Designing a minibinder against a Trichosporonaceae thioesterase domain-containing protein

The target is a thioesterase domain-containing protein from Trichosporonaceae.

Target sequence: MATMTPSTRDDIENFKRLVQHAPFGAGLALNIAPYATDPIPPLNLRGGRNAEGWRAVYEGVVQPEWGNPMGAMHGAAVAWVVDTCTSAAIVALHTPEFWGPPMTGGVSLTLDTSFFNAAPVGTKIRILVTMERLSPTLANLRCDITEWDTGRRLSSGTHCKTWRPAPSKDKAKA

Starting binder sequence: SKELAREIVQNFKEYIMLLIAYMASVLGRDPETIDEILLIARDQVEYHRDNTKDPDEKAGLEDFLKEVDDMIAENRRKL

The predicted pose of the binder on its target:
Amino acid sequence: MATMTPSTRDDIENFKRLVQHAPFGAGLALNIAPYATDPIPPLNLRGGRNAEGWRAVYEGVVQPEWGNPMGAMHGAAVAWVVDTCTSAAIVALHTPEFWGPPMTGGVSLTLDTSFFNAAPVGTKIRILVTMERLSPTLANLRCDITEWDTGRRLSSGTHCKTWRPAPSKDKAKA
Amino acid sequence: SKELAREIVQNFKEYIMLLIAYMASVLGRDPETIDEILLIARDQVEYHRDNTKDPDEKAGLEDFLKEVDDMIAENRRKL
Repeated sequence: MATMTPSTRDDIENFKRLVQHAPFGAGLALNIAPYATDPIPPLNLRGGRNAEGWRAVYEGVVQPEWGNPMGAMHGAAVAWVVDTCTSAAIVALHTPEFWGPPMTGGVSLTLDTSFFNAAPVGTKIRILVTMERLSPTLANLRCDITEWDTGRRLSSGTHCKTWRPAPSKDKAKA
Repeated sequence: SKELAREIVQNFKEYIMLLIAYMASVLGRDPETIDEILLIARDQVEYHRDNTKDPDEKAGLEDFLKEVDDMIAENRRKL
């Protein structure tokens, strides 16, 4: 079952630099890393990728700074993880024709979370991002957070993102 | 203020450069792949330049767009 490609040191370092650039969520950004992804699908005839079902896995260990008063991963920390990991995964699937501005991670239309079990401080978590549906201007992603060693379901989320259409691919030749 | 505008533009430049580096690490660094990455980055910079109301920010983004165009031209010499 080695369908996923392990993330390289290069990928991990550049992910961390990018995510840590923003001041919001710095404590979370220090402790989340890419782990593995499915192979990047080739370009399709529309200039995008046939990426429905594509997966990216991130890892982390729940830190005290992520905690609620009960010593478990705060619901807002879950939302940040869903937002950040789905957004980072989308960057890997970008092409000049999918997706346009205002930003590579797109603008959130919806971001939701569901909570099933507490994730105490010290829990190693597996963060699975799945691309569920995409079009030239939309992406719907799912994020499933489980306890790494057991697969116990902790939380999940969905993220619907939108972009303007990409400009002509010949624009930069001028 | 001009100082605030420079800080905003510099922060945006740093973000775009980190984004380019991340995309290269994931997608590859061959000149054809870098061309695609730089075109994506160019679209982001151009959009922000066109939609910024502050004239000092707009001027800084214009300069950065020229920098991105220079990177595209340099990379295309390798094709």

All structures and binding effects described here are computed predictions, not measurements.

Trial 1. What happens when the binder's Tyr22, in helix 1, changes to Phe? Result: The modelled interaction gets much weaker, and the starting design stays. Tyr22 rests against the target's Asn14, Phe15, Leu18 and Val91, whereas the variant has no reliable placement. Phe keeps the ring and lacks only the hydroxyl, so these contacts do not explain such a large loss.

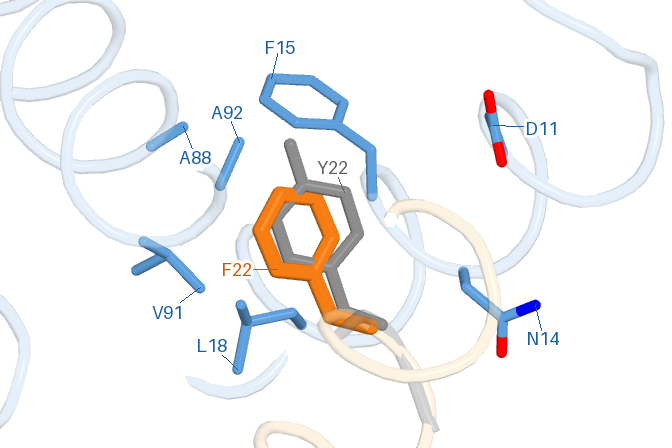
Tyr22 to Phe, laid onto the earlier pose near the target's Asn14, Phe15, Leu18 and Val91, with the old side chain gray, the new one orange and target residues blue. Here and below, any dashes link polar atoms that lie close in one sampled model; the text counts only contacts that most of the models share.

Trial 2. How does the binder fare with Leu18 to Tyr in helix 1 and Ile40 to Val in helix 2? Result: The pair makes the modelled interaction much weaker and is dropped. The binder's Leu18 lies against the target's Arg17, Leu18 and His21, and its Ile40 against His94, Thr95 and Pro96. The variant's position is uncertain. Tyr may crowd one site or Val underfill the other, but their effects cannot be separated.

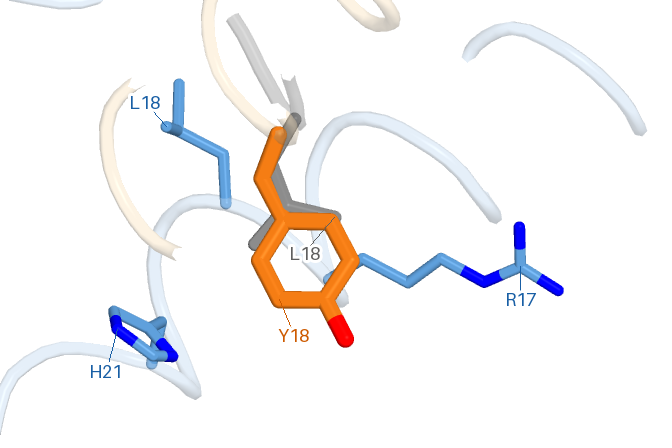
Leu18 to Tyr, with the target's Arg17, Leu18 and His21.

Trial 3. What does Glu14 to Lys do in the binder's helix 1? Result: The modelled interaction becomes far weaker, so Glu stays. Glu14 touches the target's His21, while the Lys variant finds no convincing fit. Reversing the charge could matter, but so could any loss of Glu's particular shape and polarity.

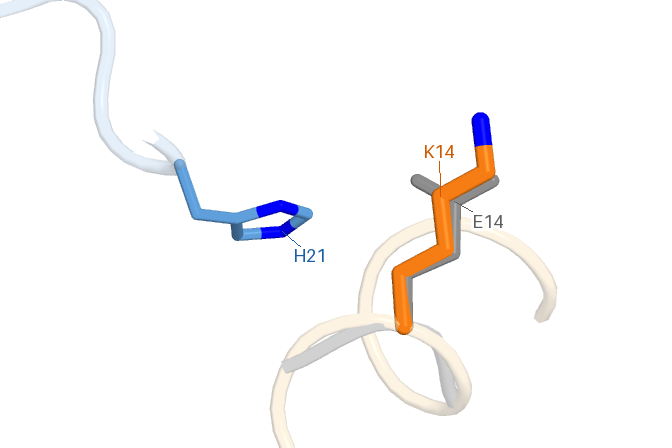
Edit Glu14 to Lys, laid onto the earlier pose beside the target's His21.

Trial 4. What follows from Leu19 to Ile in the binder's helix 1? Result: The modelled interaction is about the same, and Leu is kept. Leu19 meets the target's Leu18, Val91 and Thr104. Ile, equally hydrophobic but branched nearer the backbone, loses Val91. Elsewhere, the binder's Gln44 gains a hydrogen bond to the backbone of the target's Gly100. The site appears to tolerate some reshaping.

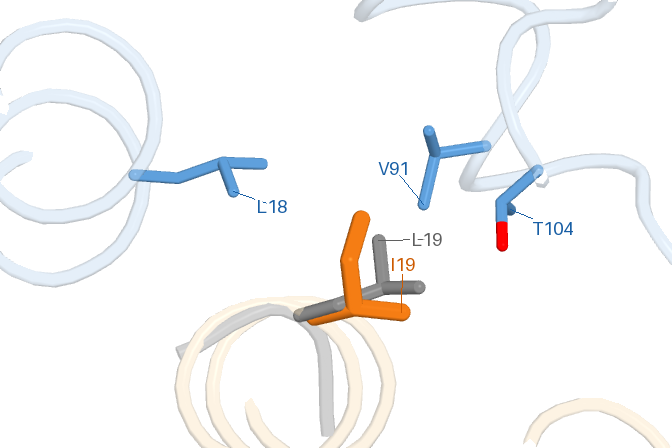
Leu19 to Ile, with the target's Leu18, Val91 and Thr104.

Trial 5. How does the binder respond to Glu14 to Leu? Result: A much weaker modelled interaction rules this edit out. Where Glu touches the target's His21, Leu leaves the complex without a dependable arrangement. Because Leu is neutral, an added positive charge cannot be the common cause of the losses at this position.

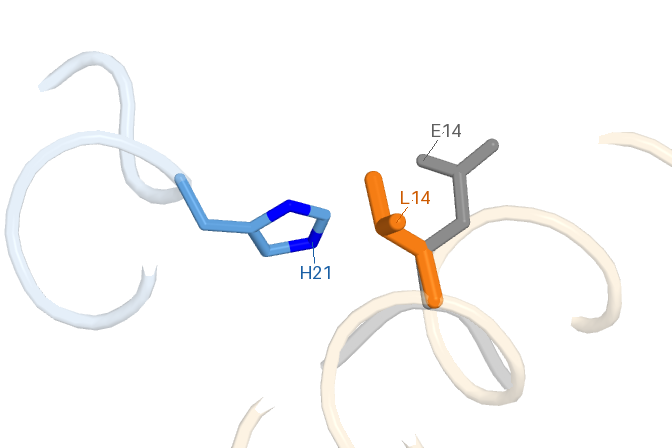
Glu14 to Leu, laid onto the earlier pose beside the target's His21.

Trial 6. What comes of Arg76 to Phe in the binder's helix 3? Result: The modelled interaction gets far weaker, and Arg remains. Arg76 only grazes the target's Ala172 and Lys173, yet the variant cannot be placed with confidence. Those faint contacts do not account for the outcome. Replacing a charged side chain with an aromatic ring might disturb the binder itself.

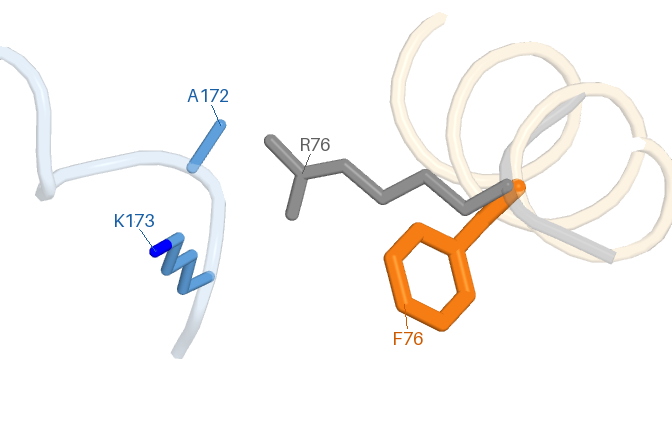
Arg76 to Phe, laid onto the earlier pose near the target's Ala172 and Lys173.

Trial 7. What about Glu14 to Tyr in the binder? Result: Here the modelled interaction is much weaker, and the starting design remains the best design so far. No trustworthy pose emerges to show what replaces Glu's contact with the target's His21. Positive, aliphatic and aromatic replacements all fare poorly, suggesting that Glu itself matters in this design, though its modest contact does not show why.

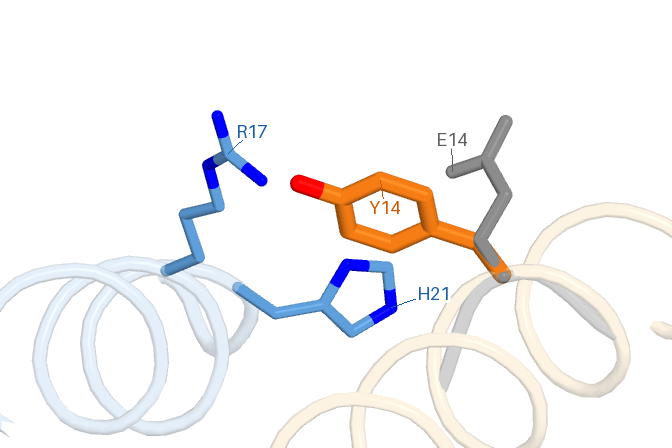
Glu14 to Tyr, laid onto the earlier pose near the target's Arg17 and His21.

Trial 8. What happens with the binder edits Phe12 to Tyr in helix 1 and Glu36 to Gln in helix 2? Result: The modelled interaction gets stronger, and both edits enter the best design so far. Neither Phe nor Tyr at position 12 holds steady contact with the target. Gln36 sits against the target's Pro96 as Glu did, and the binder's Gln44 gains a hydrogen bond to the target's Thr104. A neutral amide may suit the nonpolar proline better than a charge does, but neither edit can be credited alone.

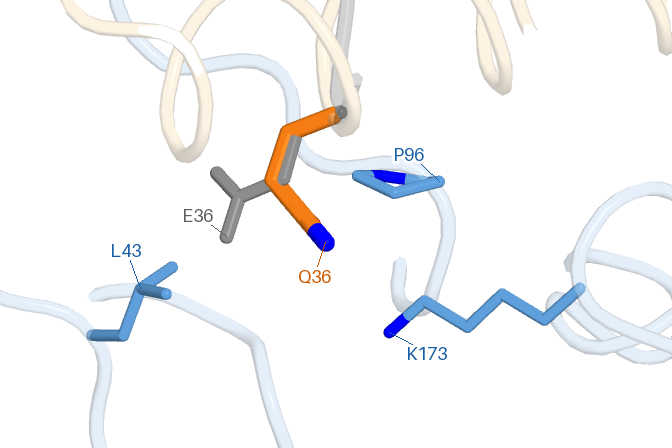
Glu36 to Gln, with the target's Leu43, Pro96 and Lys173.

Trial 9. On this new background, what do the binder edits Glu14 to Leu and Arg76 to Glu produce? Result: Together they leave the modelled interaction far weaker, and neither is kept. Beforehand, Glu14 touches the target's His21 and Arg76 just brushes its Ala174. Afterwards, the pose is unresolved. Leu14 is damaging alone in trial 5 and may be enough here, so the effect of Glu76 is unknown.

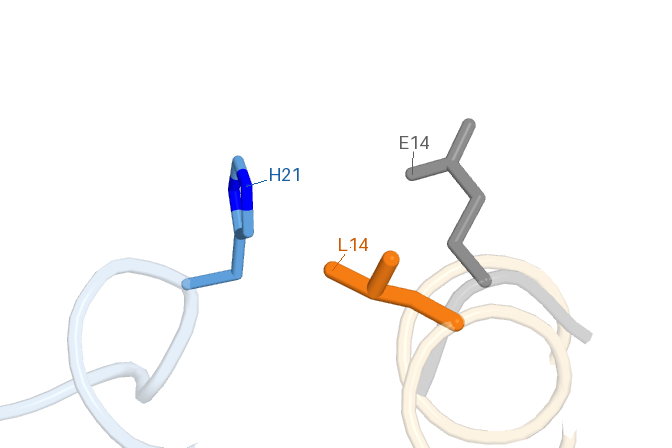
Glu14 to Leu, beside the target's His21.

Trial 10. What is the effect of Leu27 to Gln in the binder's helix 1? Result: A stronger modelled interaction makes this the best design so far. Leu27 leans on the target's Ile40. Gln instead hydrogen-bonds to the target's Arg49 and the backbone of Val91, Ala92 and His94, and nestles against Ala92. Its amide can both donate and accept hydrogen bonds, which probably lets it satisfy polar groups around a target helix end that Leu cannot. Elsewhere, the binder's Asp43 gains contact with the target's Met103, while the binder's Glu14 and Tyr47 lose touch with the target's His21 and Arg164, respectively.

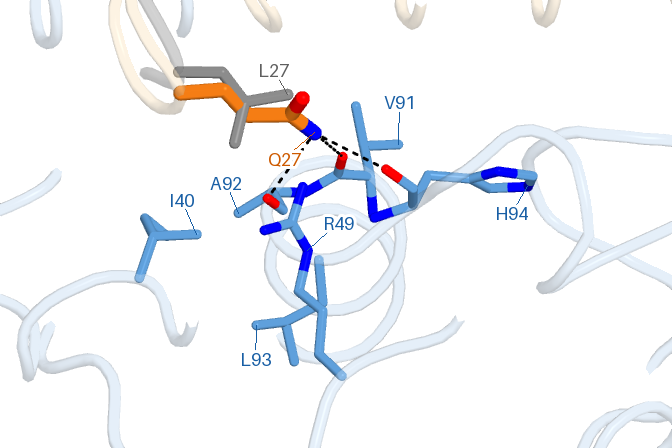
Leu27 to Gln, with the target's Ile40, Arg49, Val91, Ala92 and His94.

Trial 11. How does Tyr22 to Phe behave in the current binder? Result: The modelled interaction is essentially unchanged, and Tyr stays. Phe keeps the contacts with the target's Asn14, Phe15, Leu18 and Val91, although the binder's Gln27 no longer rests on the target's Ala92, nor its Leu39 on Pro96. The hydroxyl thus seems dispensable here. The contrast with trial 1 suggests that the edits adopted since make the pose more tolerant.

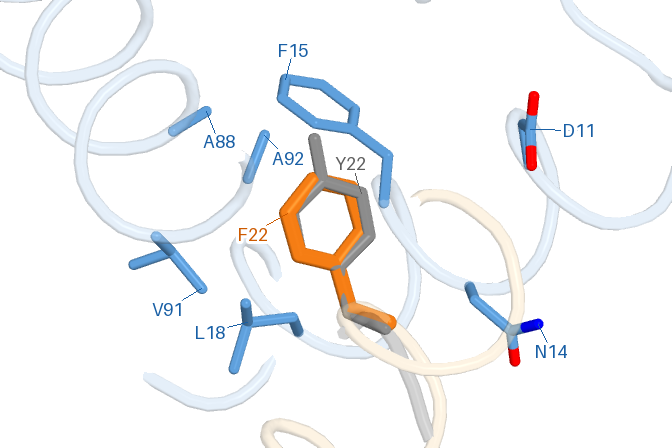
Tyr22 to Phe, with the target's Asn14, Phe15, Leu18 and Val91.

Trial 12. What do Asn11 to Ser in the binder's helix 1 and Asp43 to Ser in helix 2 do together? Result: They leave the modelled interaction about level and are not adopted. Like Asn, Ser11 hydrogen-bonds to the target's His21 through both backbone and side chain. Ser43 touches the target's Met103 as Asp does, suggesting that this contact needs no negative charge.

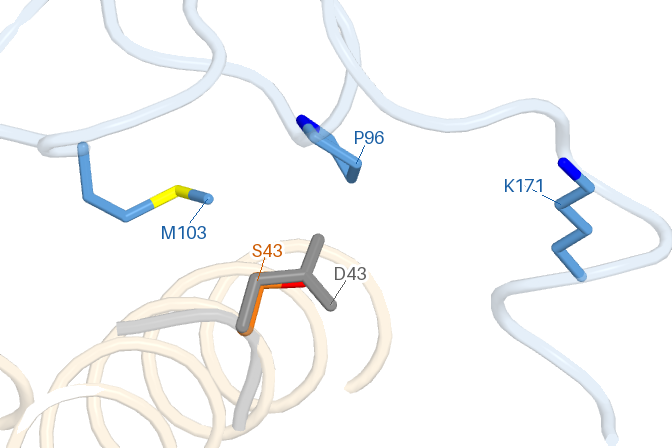
Asp43 to Ser, with the target's Pro96, Met103 and Lys171.

Trial 13. And what does the binder's Asn11 to Ser do alone? Result: The modelled interaction holds roughly steady, so Asn remains. Hydrogen bonding to the target's His21 persists, with the hydroxyl apparently standing in for the amide. Comparison with trial 12 suggests that Ser43 has little effect either.

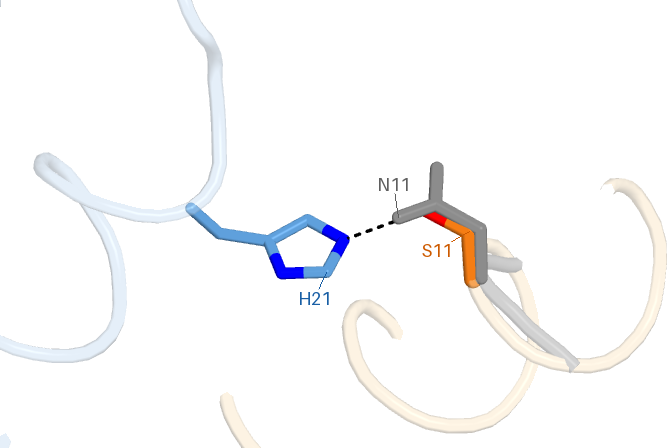
Asn11 to Ser, beside the target's His21.

Trial 14. How do Tyr22 to Asp and Met23 to Tyr, neighbours in the binder's helix 1, work out? Result: The modelled interaction gets much weaker, and both are discarded. Tyr22 covers the target's Asn14, Phe15, Leu18 and Val91, and Met23 also meets Val91. The variant has no credible docking position. Asp would put a small charged group on a largely hydrophobic patch, and Tyr23 might be too bulky. Either could be responsible.

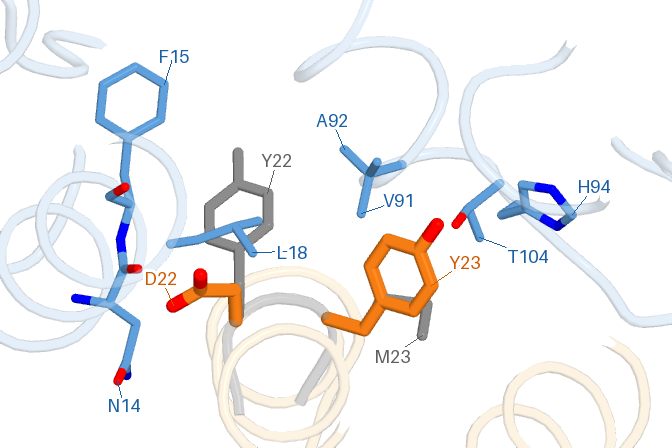
Tyr22 to Asp and Met23 to Tyr, laid onto the earlier pose near the target's Asn14, Phe15, Leu18 and Val91.

Trial 15. What happens with Leu19 to Val in the binder? Result: There is no clear change in the modelled interaction, and Leu is retained. The shorter Val still reaches the target's Thr104 but loses its Leu18 and Val91. The binder's Gln27 also loses its hydrogen bond to the target's Val91 backbone and its close fit against Ala92, and the binder's Leu39 leaves the target's Pro96. As with Ile, fewer contacts at position 19 carry no evident predicted cost.

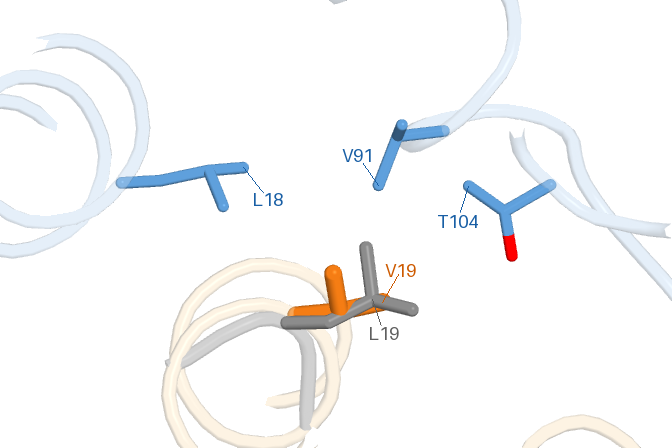
Leu19 to Val, with the target's Leu18, Val91 and Thr104.

Trial 16. What does the binder's Asn11 to Met bring? Result: The modelled interaction stays much as it is, and the edit is set aside. Met gives up the side-chain hydrogen bond to the target's His21 but keeps the backbone one. Since Asn, Ser and Met perform alike, the side-chain bond probably contributes little.

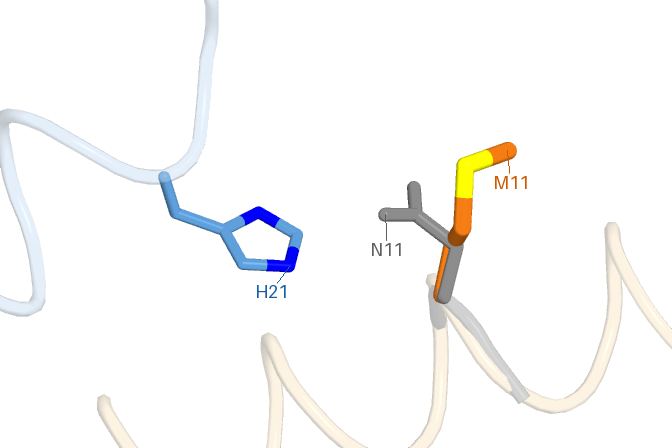
Asn11 to Met, beside the target's His21.

Trial 17. What follows from Arg29 to Lys, in the loop after the binder's helix 1? Result: Little changes in the modelled interaction, so Arg stays. Lys preserves the salt bridge to the target's Asp10, while the binder's Ser25 loses contact with the target's Asn14. Either long, positive side chain appears able to serve this acidic partner.

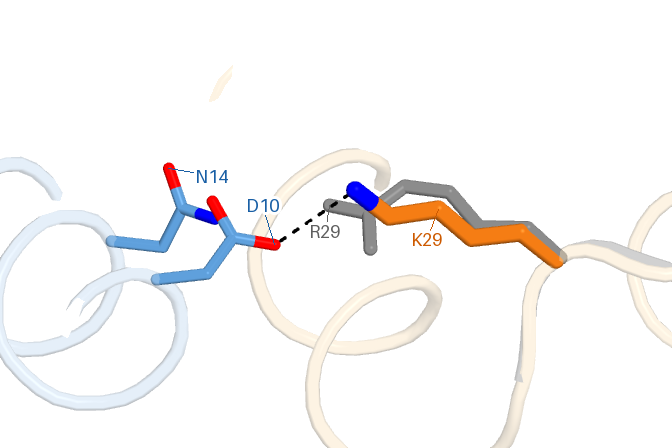
Arg29 to Lys, with the target's Asp10 and Asn14.

Trial 18. How does Asp35 to Tyr play out in the binder's helix 2? Result: The modelled interaction is about as strong as before, and Asp is kept. Neither residue makes lasting contact with the target, which probably explains why so different a side chain matters so little. Elsewhere, the binder's Tyr15 loses contact with the target's His21.

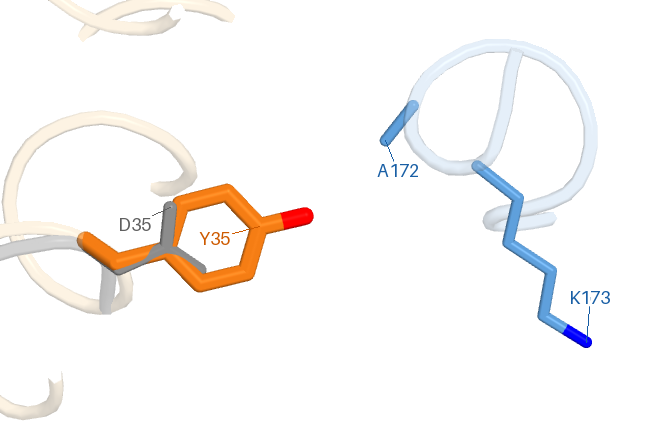
Asp35 to Tyr, with the target's Ala172 and Lys173.

The best design overall comes from trial 10 and carries Phe12 to Tyr, Leu27 to Gln and Glu36 to Gln. Its modelled interaction is stronger than the starting design's, and its interface is predicted with confidence.

Final binder sequence: SKELAREIVQNYKEYIMLLIAYMASVQGRDPETIDQILLIARDQVEYHRDNTKDPDEKAGLEDFLKEVDDMIAENRRKL

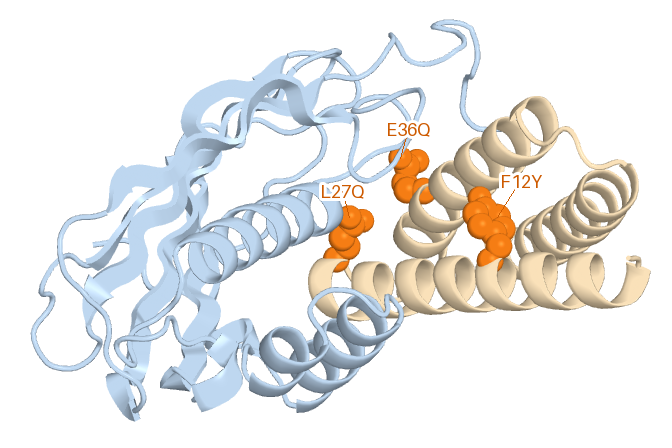
The whole final complex, with the target pale blue, the binder pale orange and side chains that differ from the start as orange spheres.

For this target, the predictions favor a hydrophobic face on binder helix 1 with polar contacts at its edges. The binder's Tyr15, Leu18, Leu19, Tyr22, Met23 and Val26 cover the target surface around Phe15, Leu18, His21, Val91 and Ala92. Position 22 suits an aromatic ring, with Tyr safer across backgrounds, while position 19 accepts Leu, Ile or Val. The best-supported single gain is the binder's Gln27, whose amide engages the target's Arg49 and nearby backbone. The binder's Ser25 hydrogen-bonds to the target's Asp11, and Arg or Lys at binder position 29 pairs with the target's Asp10. Binder position 11 holds the target's His21 through its backbone and tolerates Asn, Ser or Met.

On binder helix 2, Gln36, Leu39 and Ile40 gather around the target's Pro96, Gln44 hydrogen-bonds to its Thr104, and Tyr47 lies against its Pro101 and Pro102. Gln36 is supported only together with Tyr12, and binder positions 35 and 43 appear permissive.

The predictions argue against combining Tyr18 with Val40, or Asp22 with Tyr23, in the binder. They also favor keeping its Glu14 and Arg76: although neither is a steady part of the final interface, every replacement tried in earlier designs comes with a much weaker modelled interaction.